Target, thymidylate kinase from Gemmataceae: MFFSLDGLDGTGKSTQCRLLVDWLNATGYPATGCIDPGGTELGAKIRSLLLDNRQQMHVRTEALLFMASRAELVETVIRPALEAGRIVISDRYLLANVVYQGHAGDLDPDALWSIGSFSTHGMNPDHIFLLDLPSDQAHQRLVRPHDRMEAKGSTFRERVRQGFLREASRRPDQITIVDASAEIDVVFANLQQLIRPFLER

Starting binder, a nanobody (VHH): EVQLVESGGGLVQPGGSLRLSCAASGFDIGYYFMSWVRQAPGKGLEWVSYISRGGITINYADSVKGRFTISRDNSKNTLYLQMNSLRAEDTASYYCAREGSQLSDEIVWGQGTLVTVSS

Predicted structure:
């Protein structure tokens, strides 16, 4: 079984991924966590290119670099783990590519889904958990201590959040929205409840 | 070494125009989503405008729609805000900002430039 967690930064995705992997292993379900991009040796080099402020690249090149990292992650980490009977929990996957480079960016979301399906050889999560928190709350956790913002118009972060919510509404049987405003332990308990039915498969 | 420097503010009469510039150094603005944000005296920050790295996606606050135009020149590493039909309520310190990305939450702020609209 393959799950992914997604959402804005500041929603607790990486923490919840770690908690879920630890819980599954502790309760007799072998599990592996991974991160997208950068979950392989090649992916780490690709991640470095994406982070390099001096590297100019076109918007399509950026999107394809994310997909190249993901293609390697699928074939060298995710697929082998699934074939060995392990559960995989990914910290982001193709949905983030569609949202950040499509809905919040300049590219067509449907084209990104199509290219992404090719890039992953049709490897999809059995379910996606979207951690949702109003962007101003997530942003407050990441802002410098003396700077605080009261947004009255659209921002990049709000466009990202709306992009995630739009994809969730298009795919309600594949994407569950999880309220990330609660404490970490409450969010974790909710995720456990959502995963338990899949463990009977 | 990453820096944003705004210029072009000043005193202007209602109905007048100003063009703000934001010169970036230490990074390429063509790689980032960029914003203008303002703070009126005694009030909180207000997002004014946003431009995507490809320049295709542009958004404006309702309060400035039709009067303000965001643009940039990647070859000069400079962001612009053309402000037309200025009103007293546009009086504020104006900041340019480099927005976060998928891999980084950091927002980089300029020091601001003051725009005063009065008779």
């Amino acid at each position: 079984m393959f799950f992914s967690l997604d959402g804005l930064d500041g929603t607790g995705k990486s923490t919840q991924c770690r908690l879920l992997v630890d819980w599954l292993n502790a309760t007799g379900y072998p599990a592996t966590g991974c991160i997208d991009p950068g979950g392989t040796e090649l992916g780490a080099k690709i991640r470095s290119l994406l982070l390099d402020n001096r590297q100019q690249m076109h918007v399509r090149t950026e999107a394809l670099l994310f997909m190249a990292s993901r293609a390697e992650l699928v074939e060298t980490v995710i697929r082998p783990a699934l074939e060995a009977g392990r559960i995989v929990i990914s910290d982001r996957y193709l949905l983030a590519n569609v949202v950040y480079q499509g809905h919040a960016g300049d590219l067509d979301p449907d084209a990104l889904w199509s290219i992404g399906s090719f890039s992953t050889h049709g490897m999809n999560p059995d379910h996606i958990f979207l951690l949702d928190l109003p962007s101003d709350q997530a942003h407050q956790r990441l802002v410098r201590p003396h700077d605080r913002m009261e947004a009255k118009g659209s921002t990049f972060r709000e466009r990202v959040r709306q992009g995630f919510l739009r994809e969730a509404s298009r795919r309600p049987d594949q994407i569950t929205i999880v309220d990330a405003s609660a404490e970490i332990d409450v969010v974790f308990a909710n995720l456990q409840q959502l995963i338990r039915p899949f463990l009977e498969r | 070494e990453v820096q944003l420097v705004e210029s072009g503010g000043g005193l202007v009469q209602p109905g007048g125009s100003l063009r703000l510039s934001c010169a970036a150094s230490g990074f390429d603005i063509g790689y980032y989503f960029m914003s203008w944000v303002r703070q009126a005296p005694g009030k909180g920050l207000e997002w004014v405008s946003y431009i995507s790295r490809g320049g295709i996606t542009i958004n404006y606050a309702d309060s400035v729609k039709g009067r303000f135009t965001i643009s940039r020149d990647n070859s000069k590493n400079t962001l612009y805000l053309q402000m037309n039909s200025l009103r007293a309520e546009d009086t504020a310190s104006y900041y340019c900002a480099r927005e976060g990305s998928q891999l980084s939450d950091e927002i980089v702020w300029g020091q601001g430039t003051l725009v005063t609209v009065s008779s």

Both chains are numbered sequentially, without an antibody numbering scheme. All structures and outcomes described here are computational predictions, and none is a laboratory measurement.

The site spans several helices and loops of the kinase. In the starting design, CDR1 lies against target Q56, M57 and F156, while CDR2 hydrogen-bonds to target D106 and forms a salt bridge with target E62. CDR3 reaches target F66, R92, Y100 and R157, and framework residues rest on target M149 and T155. Each trial changes the working design, the best binder so far, and is compared with it.

In trial 1, S101I/Q102W is predicted to be very harmful to binding. Binder S101 only grazes target Y100 and F156, whereas Q102 packs against target F66 and Y100 and hydrogen-bonds to Q101 and, through its own backbone, to R92. The variant has no reliable pose, so its contacts cannot be read. The two larger side chains may not fit, and the starting design is retained.

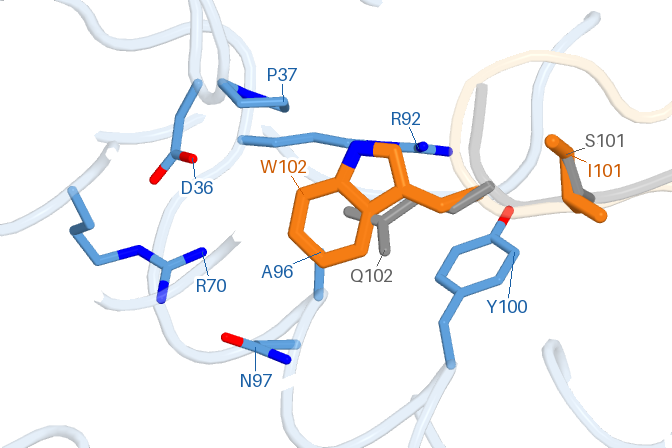
S101I/Q102W near target R92, A96 and Y100, with old side chains in gray, new ones in orange and target residues in blue. Here and below, any dashes link polar atoms that lie close in one sampled model; a bond that most other predictions lack is treated as absent in the text.

Trial 2 makes F33S/S104N, and predicted binding improves over the working design. In CDR1, F33 packs against target G105 and F156, while the much smaller serine hardly reaches F156. Position 104 has no stable contact in either form. Binder Y31 gains packing on target N53, and binder Q102 loses its backbone bond to target R92. Removing the ring may let the loops settle differently, but the contacts do not clearly explain the gain. Both changes are carried forward.

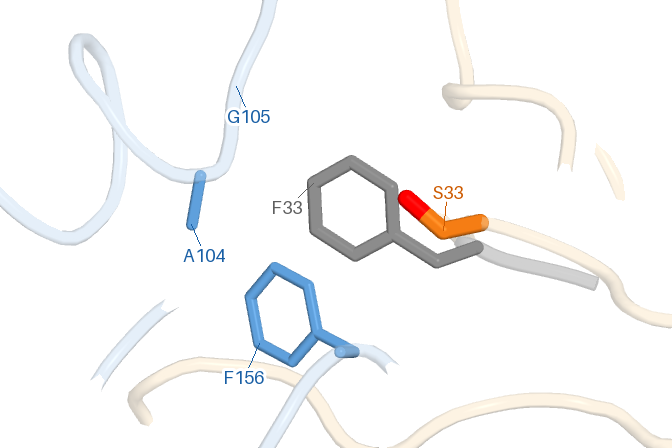
F33S beside target A104, G105 and F156.

Applied in trial 3, Y31V/E99D is predicted to be detrimental. Binder Y31 lies along target N53, Q55, Q56 and M57 and hydrogen-bonds to the backbone of Q55 and Q56. Valine, short and nonpolar, only brushes target Q55 and E62. In CDR3, D99 keeps the packing of E99 on target F156 and adds a bond to its backbone and contact with T155. The lost tyrosine contacts are the likelier cost, and the pair is dropped.

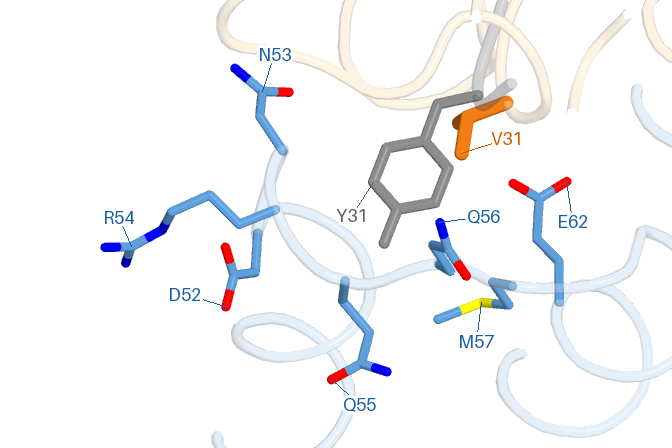
Y31V beside target N53, Q55, Q56, M57 and E62.

With Y31E/I107A in trial 4, predicted affinity slips. Glutamate keeps packing and a backbone bond at target Q56 but gives up the tyrosine's other contacts. Binder position 107 has no lasting contact before or after. As with valine, the result suggests that this target loop suits a broad ring, although neither replacement is tested alone. The working design stands.

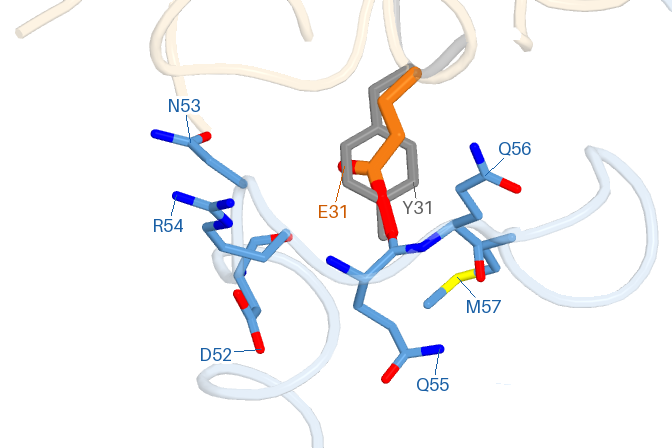
Y31E along the target loop from D52 to M57.

Evaluating F27Q/D28T in trial 5 suggests better binding. In CDR1, F27 makes no consistent contact, whereas Q27 packs against target N53. T28 exchanges the hydrogen bond from D28 to target Q56 for packing on R54 and a backbone-to-backbone bond with N53. Neutral polar side chains plausibly let CDR1 lie closer along this polar loop. Both changes enter the working design.

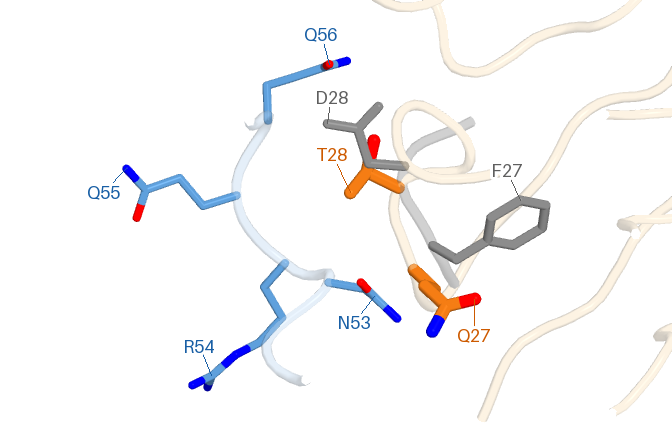
F27Q/D28T against target N53, R54, Q55 and Q56.

In trial 6, G54L/Q102E is predicted to be beneficial. In CDR2, leucine keeps the glycine's backbone bond to target D106 and adds packing on H58, V59 and D106. In CDR3, glutamate preserves the glutamine's contacts with target F66, Y100 and Q101, regains the backbone bond to R92 and forms a salt bridge with it. Binder Y50 also gains a hydrogen bond to target R159, while binder T28 loses its bond to target N53. Added packing and charge pairing could each contribute, and both changes are kept.

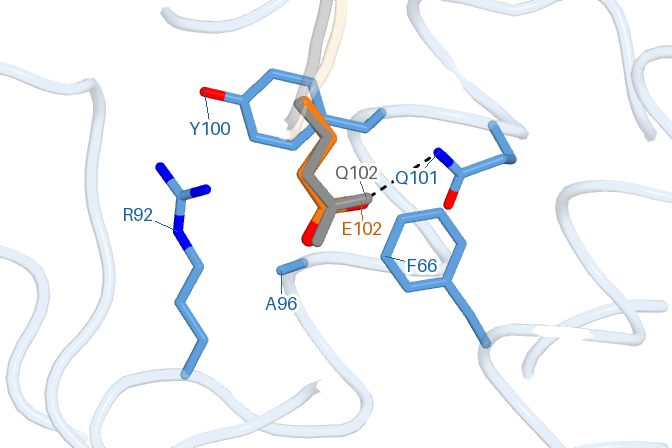
Q102E among target F66, R92, A96, Y100 and Q101.

Trial 7 makes G30D/G100N, and predicted binding deteriorates. Binder position 30 stays at the fringe of target Q56. N100 adds packing on target F156 and R157, but binder Y31 loses contact with target Q56. The new contacts do not account for the decline; the loops may depend on backbone conformations that glycine adopts easily. Both glycines stay.

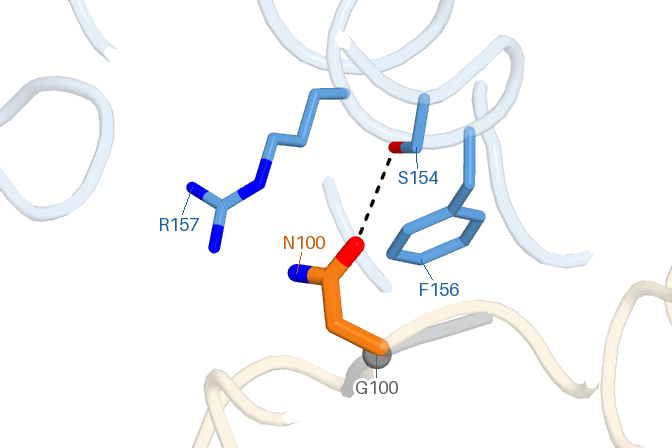
G100N beside target S154, F156 and R157.

Applied in trial 8, I56N/E102Q is predicted to be strongly detrimental. In CDR2, asparagine adds hydrogen bonds to target D106, on which isoleucine only packs. Q102, however, loses both the salt bridge and the backbone bond to target R92. The pose shifts, and binder Y50 no longer bonds to target R159. Removing the charge at 102 is the more plausible cause, though it is not isolated. Neither change is kept.

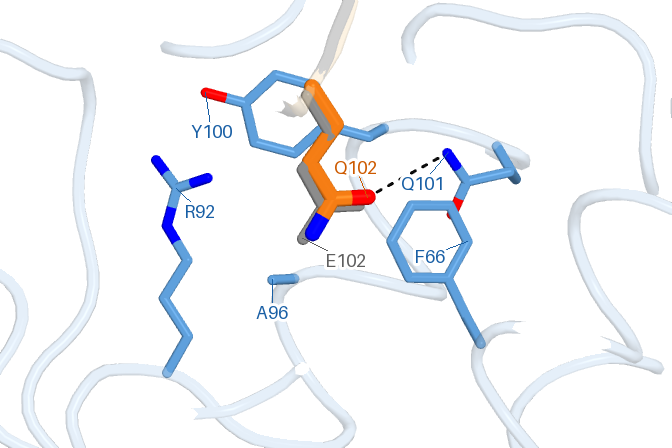
E102Q near target F66, R92, Y100 and Q101.

With I56K alone in trial 9, predicted affinity climbs. Lysine still packs on target D106, and the residue now hydrogen-bonds to it, both through its own backbone and to the backbone of D106. Binder T28 also recovers its bond to target N53 and packs on Q55. A long, positive side chain probably suits this acidic neighbor, although no salt bridge appears. I56K is carried forward.

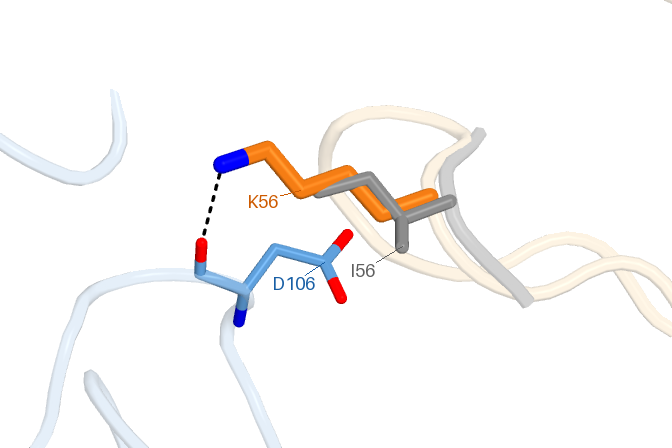
I56K beside target D106.

Evaluating R53S/E102G in trial 10 suggests much poorer binding. Binder R53 packs on target V59 and G105 and forms a salt bridge with E62; serine bonds only to target D106. G102 keeps the backbone bond to target R92 but has no side chain to pair with it or to meet F66, Y100 and Q101. Charge pairs and packing disappear from CDR2 and CDR3 together, which probably explains the large drop. The pair is discarded.

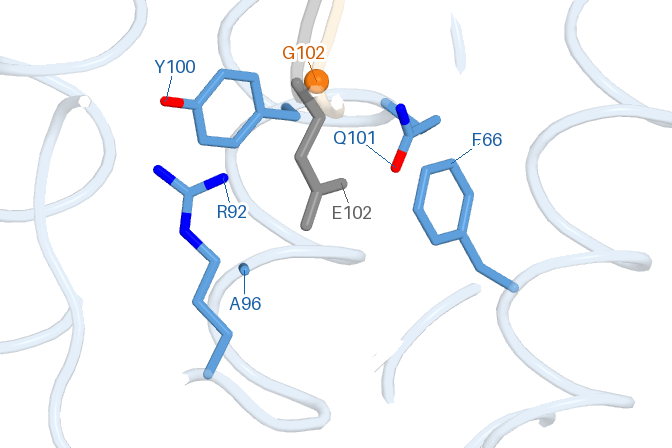
E102G near target F66, R92, Y100 and Q101.

In trial 11, S33D/E99I is predicted to be very harmful. Binder S33 by now packs on target F156, whereas aspartate sits near the like charge of target D106. I99 loses the glutamate's hydrogen bond to target S154 and its packing on F156, and meets A151 and K152 instead. The binder moves to a different pose. Charge repulsion and the lost polar contact may both matter, and the working design is unchanged.

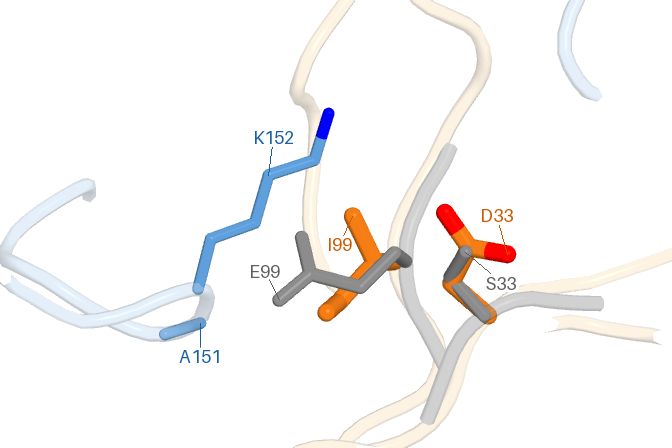
S33D/E99I with target A151 and K152, the old binder overlaid on the new pose.

Trial 12 makes L103F alone, and predicted binding deteriorates. Both side chains, in CDR3, pack against target P37, R47, L50, L51 and F66. The visible losses are distant, where binder T28 gives up its bond to target N53 and its packing on Q55. This largely hydrophobic pocket may fit leucine closely, so that a rigid ring nudges the binder without reaching new partners. Leucine is retained.

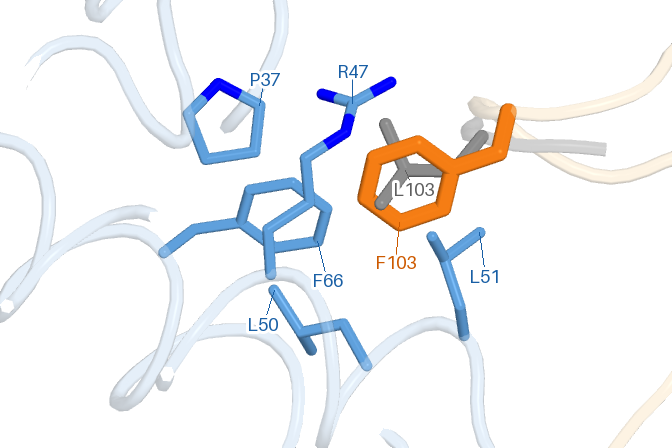
L103F among target P37, R47, L50, L51 and F66.

Applied in trial 13, T28D/D105N is predicted to be strongly detrimental. D28 replaces the threonine's contacts with target N53, Q55 and Q56 with a backbone bond to Q56. In CDR3, N105 turns an unfavorable approach to the like-charged target D9 into a hydrogen bond, but loses the salt bridge with R157 and packing on L142. That bridge may be worth more than the repulsion costs, though the CDR1 loss confounds the comparison. Both changes are dropped.

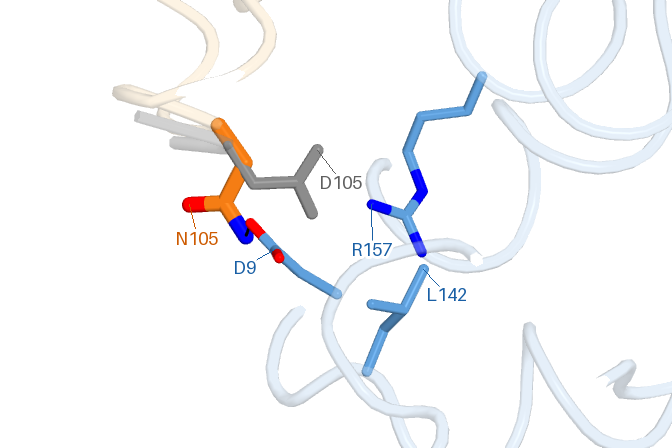
D105N near target D9, L142 and R157.

With T28D/E102Q in trial 14, predicted affinity falls sharply. Restoring these two starting residues leaves D28 touching only target Q56, and Q102 again loses its bonds to target R92. CDR2 also sheds contacts with target H58, G105 and D106. Each change has now appeared in another large decline, which implicates both without separating them. T28 and E102 stay.

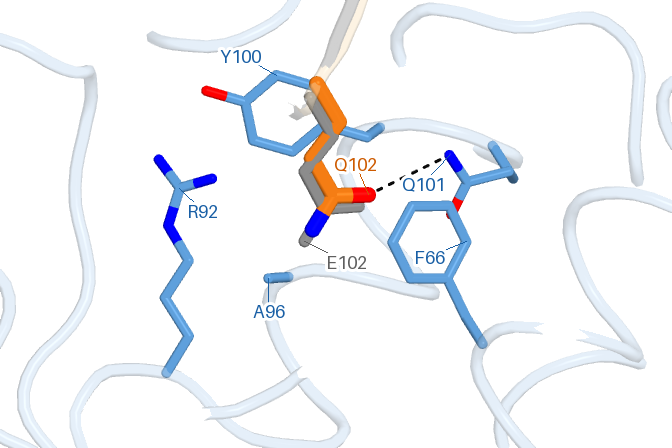
E102Q beside target F66, R92, A96, Y100 and Q101.

Evaluating Y50F/R53H in trial 15 suggests much poorer binding. F50 keeps the tyrosine's packing on target T155, F156 and R159 but lacks the hydroxyl that bonds to R159. H53, shorter than arginine and mostly uncharged, loses the salt bridge to target E62 and the other arginine contacts, and packs on F156 instead. As with serine, the result is consistent with a need for length and positive charge at binder position 53. Neither change is adopted.

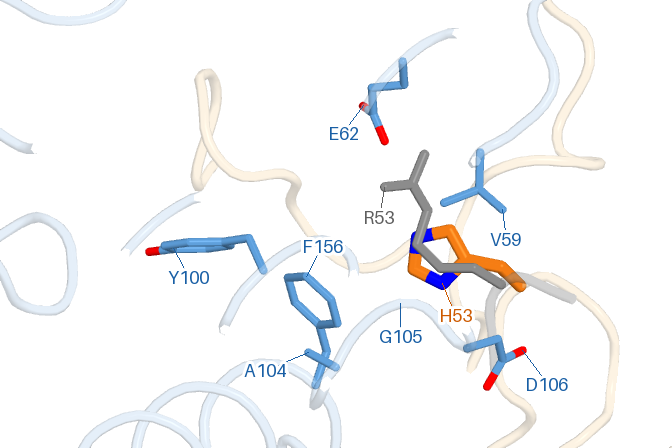
R53H near target V59, E62, G105, D106 and F156.

In trial 16, Y31E/S33R is predicted to be very harmful. E31 touches target Q56 and bonds to the backbone of M57, but loses the tyrosine's packing on M57 and H58. R33 keeps contact with target F156 and reaches the backbone of Y100. The pose shifts, and binder T28 loses its bond to target N53. The long arginine may displace the binder, compounding the loss of the ring at 31. The pair is set aside.

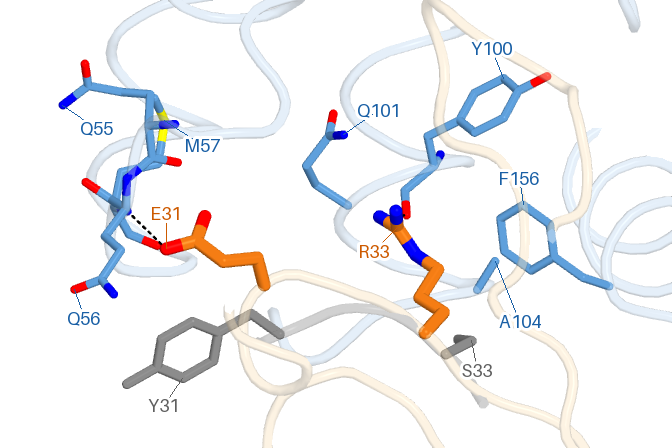
Y31E/S33R with target Q56, M57, Y100 and F156.

Trial 17 makes S33N/S101L, and predicted binding deteriorates steeply. N33 trades packing on target F156 for a bond to the backbone of A104, while L101, like the serine before it, makes only glancing contact. Binder T28 and R53 lose their backbone bonds to target N53 and D106, respectively. Added bulk at either position may disturb the neighboring loops, and both serines are kept.

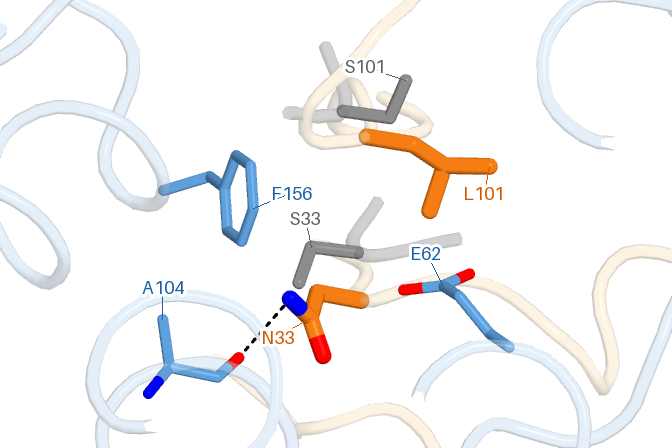
S33N/S101L near target E62, A104 and F156.

Applied in trial 18, T28H/L54V is predicted to be detrimental. H28 packs only on target Q56, losing the threonine's hold on N53 and Q55. V54 keeps its contacts with target D106 but, probably because it is shorter than leucine, no longer reaches H58 or V59. Either loss could explain the decline, and the working design is retained.

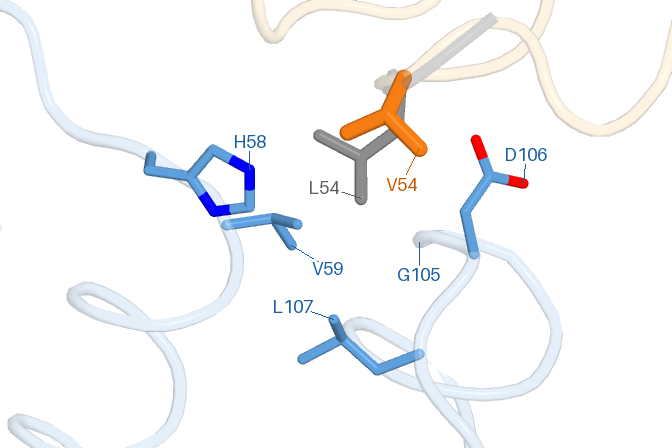
L54V beside target H58, V59 and D106.

The best design overall is the one from trial 9, which carries F27Q/D28T/F33S/G54L/I56K/Q102E/S104N. It has a confidently modelled interface and is predicted to bind far better than the starting design.

Final binder: EVQLVESGGGLVQPGGSLRLSCAASGQTIGYYSMSWVRQAPGKGLEWVSYISRLGKTINYADSVKGRFTISRDNSKNTLYLQMNSLRAEDTASYYCAREGSELNDEIVWGQGTLVTVSS

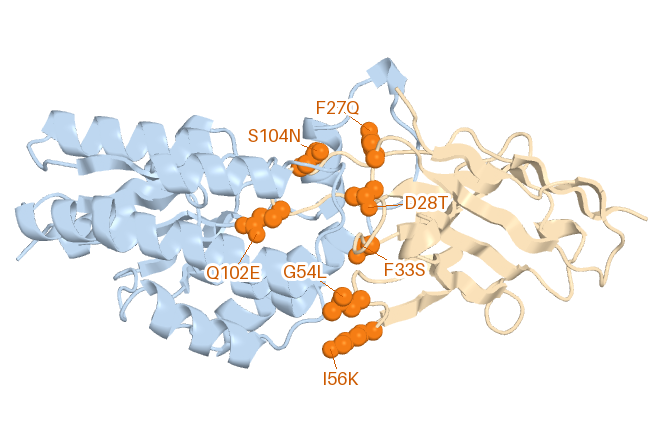
The whole final complex, with the target in pale blue, the binder in pale orange and side chains that differ from the start as orange spheres.

The predictions favor a binder that pairs charges with this target and packs closely around them. In CDR3, they favor glutamate at 102 for target R92, aspartate at 105 for target R157, and leucine at 103 for the pocket around target L50, L51 and F66. In CDR2, they favor arginine at 53 for target E62, tyrosine at 50 for target R159, leucine at 54 for target H58 and V59, and lysine at 56 among the hydrogen bonds to target D106. In CDR1, neutral polar residues at 27 and 28 and tyrosine at 31 follow the target loop from N53 to H58, while serine at 33 leaves room beside target F156.

The predictions argue against removing those charge pairs, replacing Y31 or E99, enlarging positions 33 and 101, placing an aromatic ring at 102 or 103, or substituting the glycines at 30 and 100. Only I56K and L103F are tested alone, so the other preferences are inferred from paired changes and their contacts.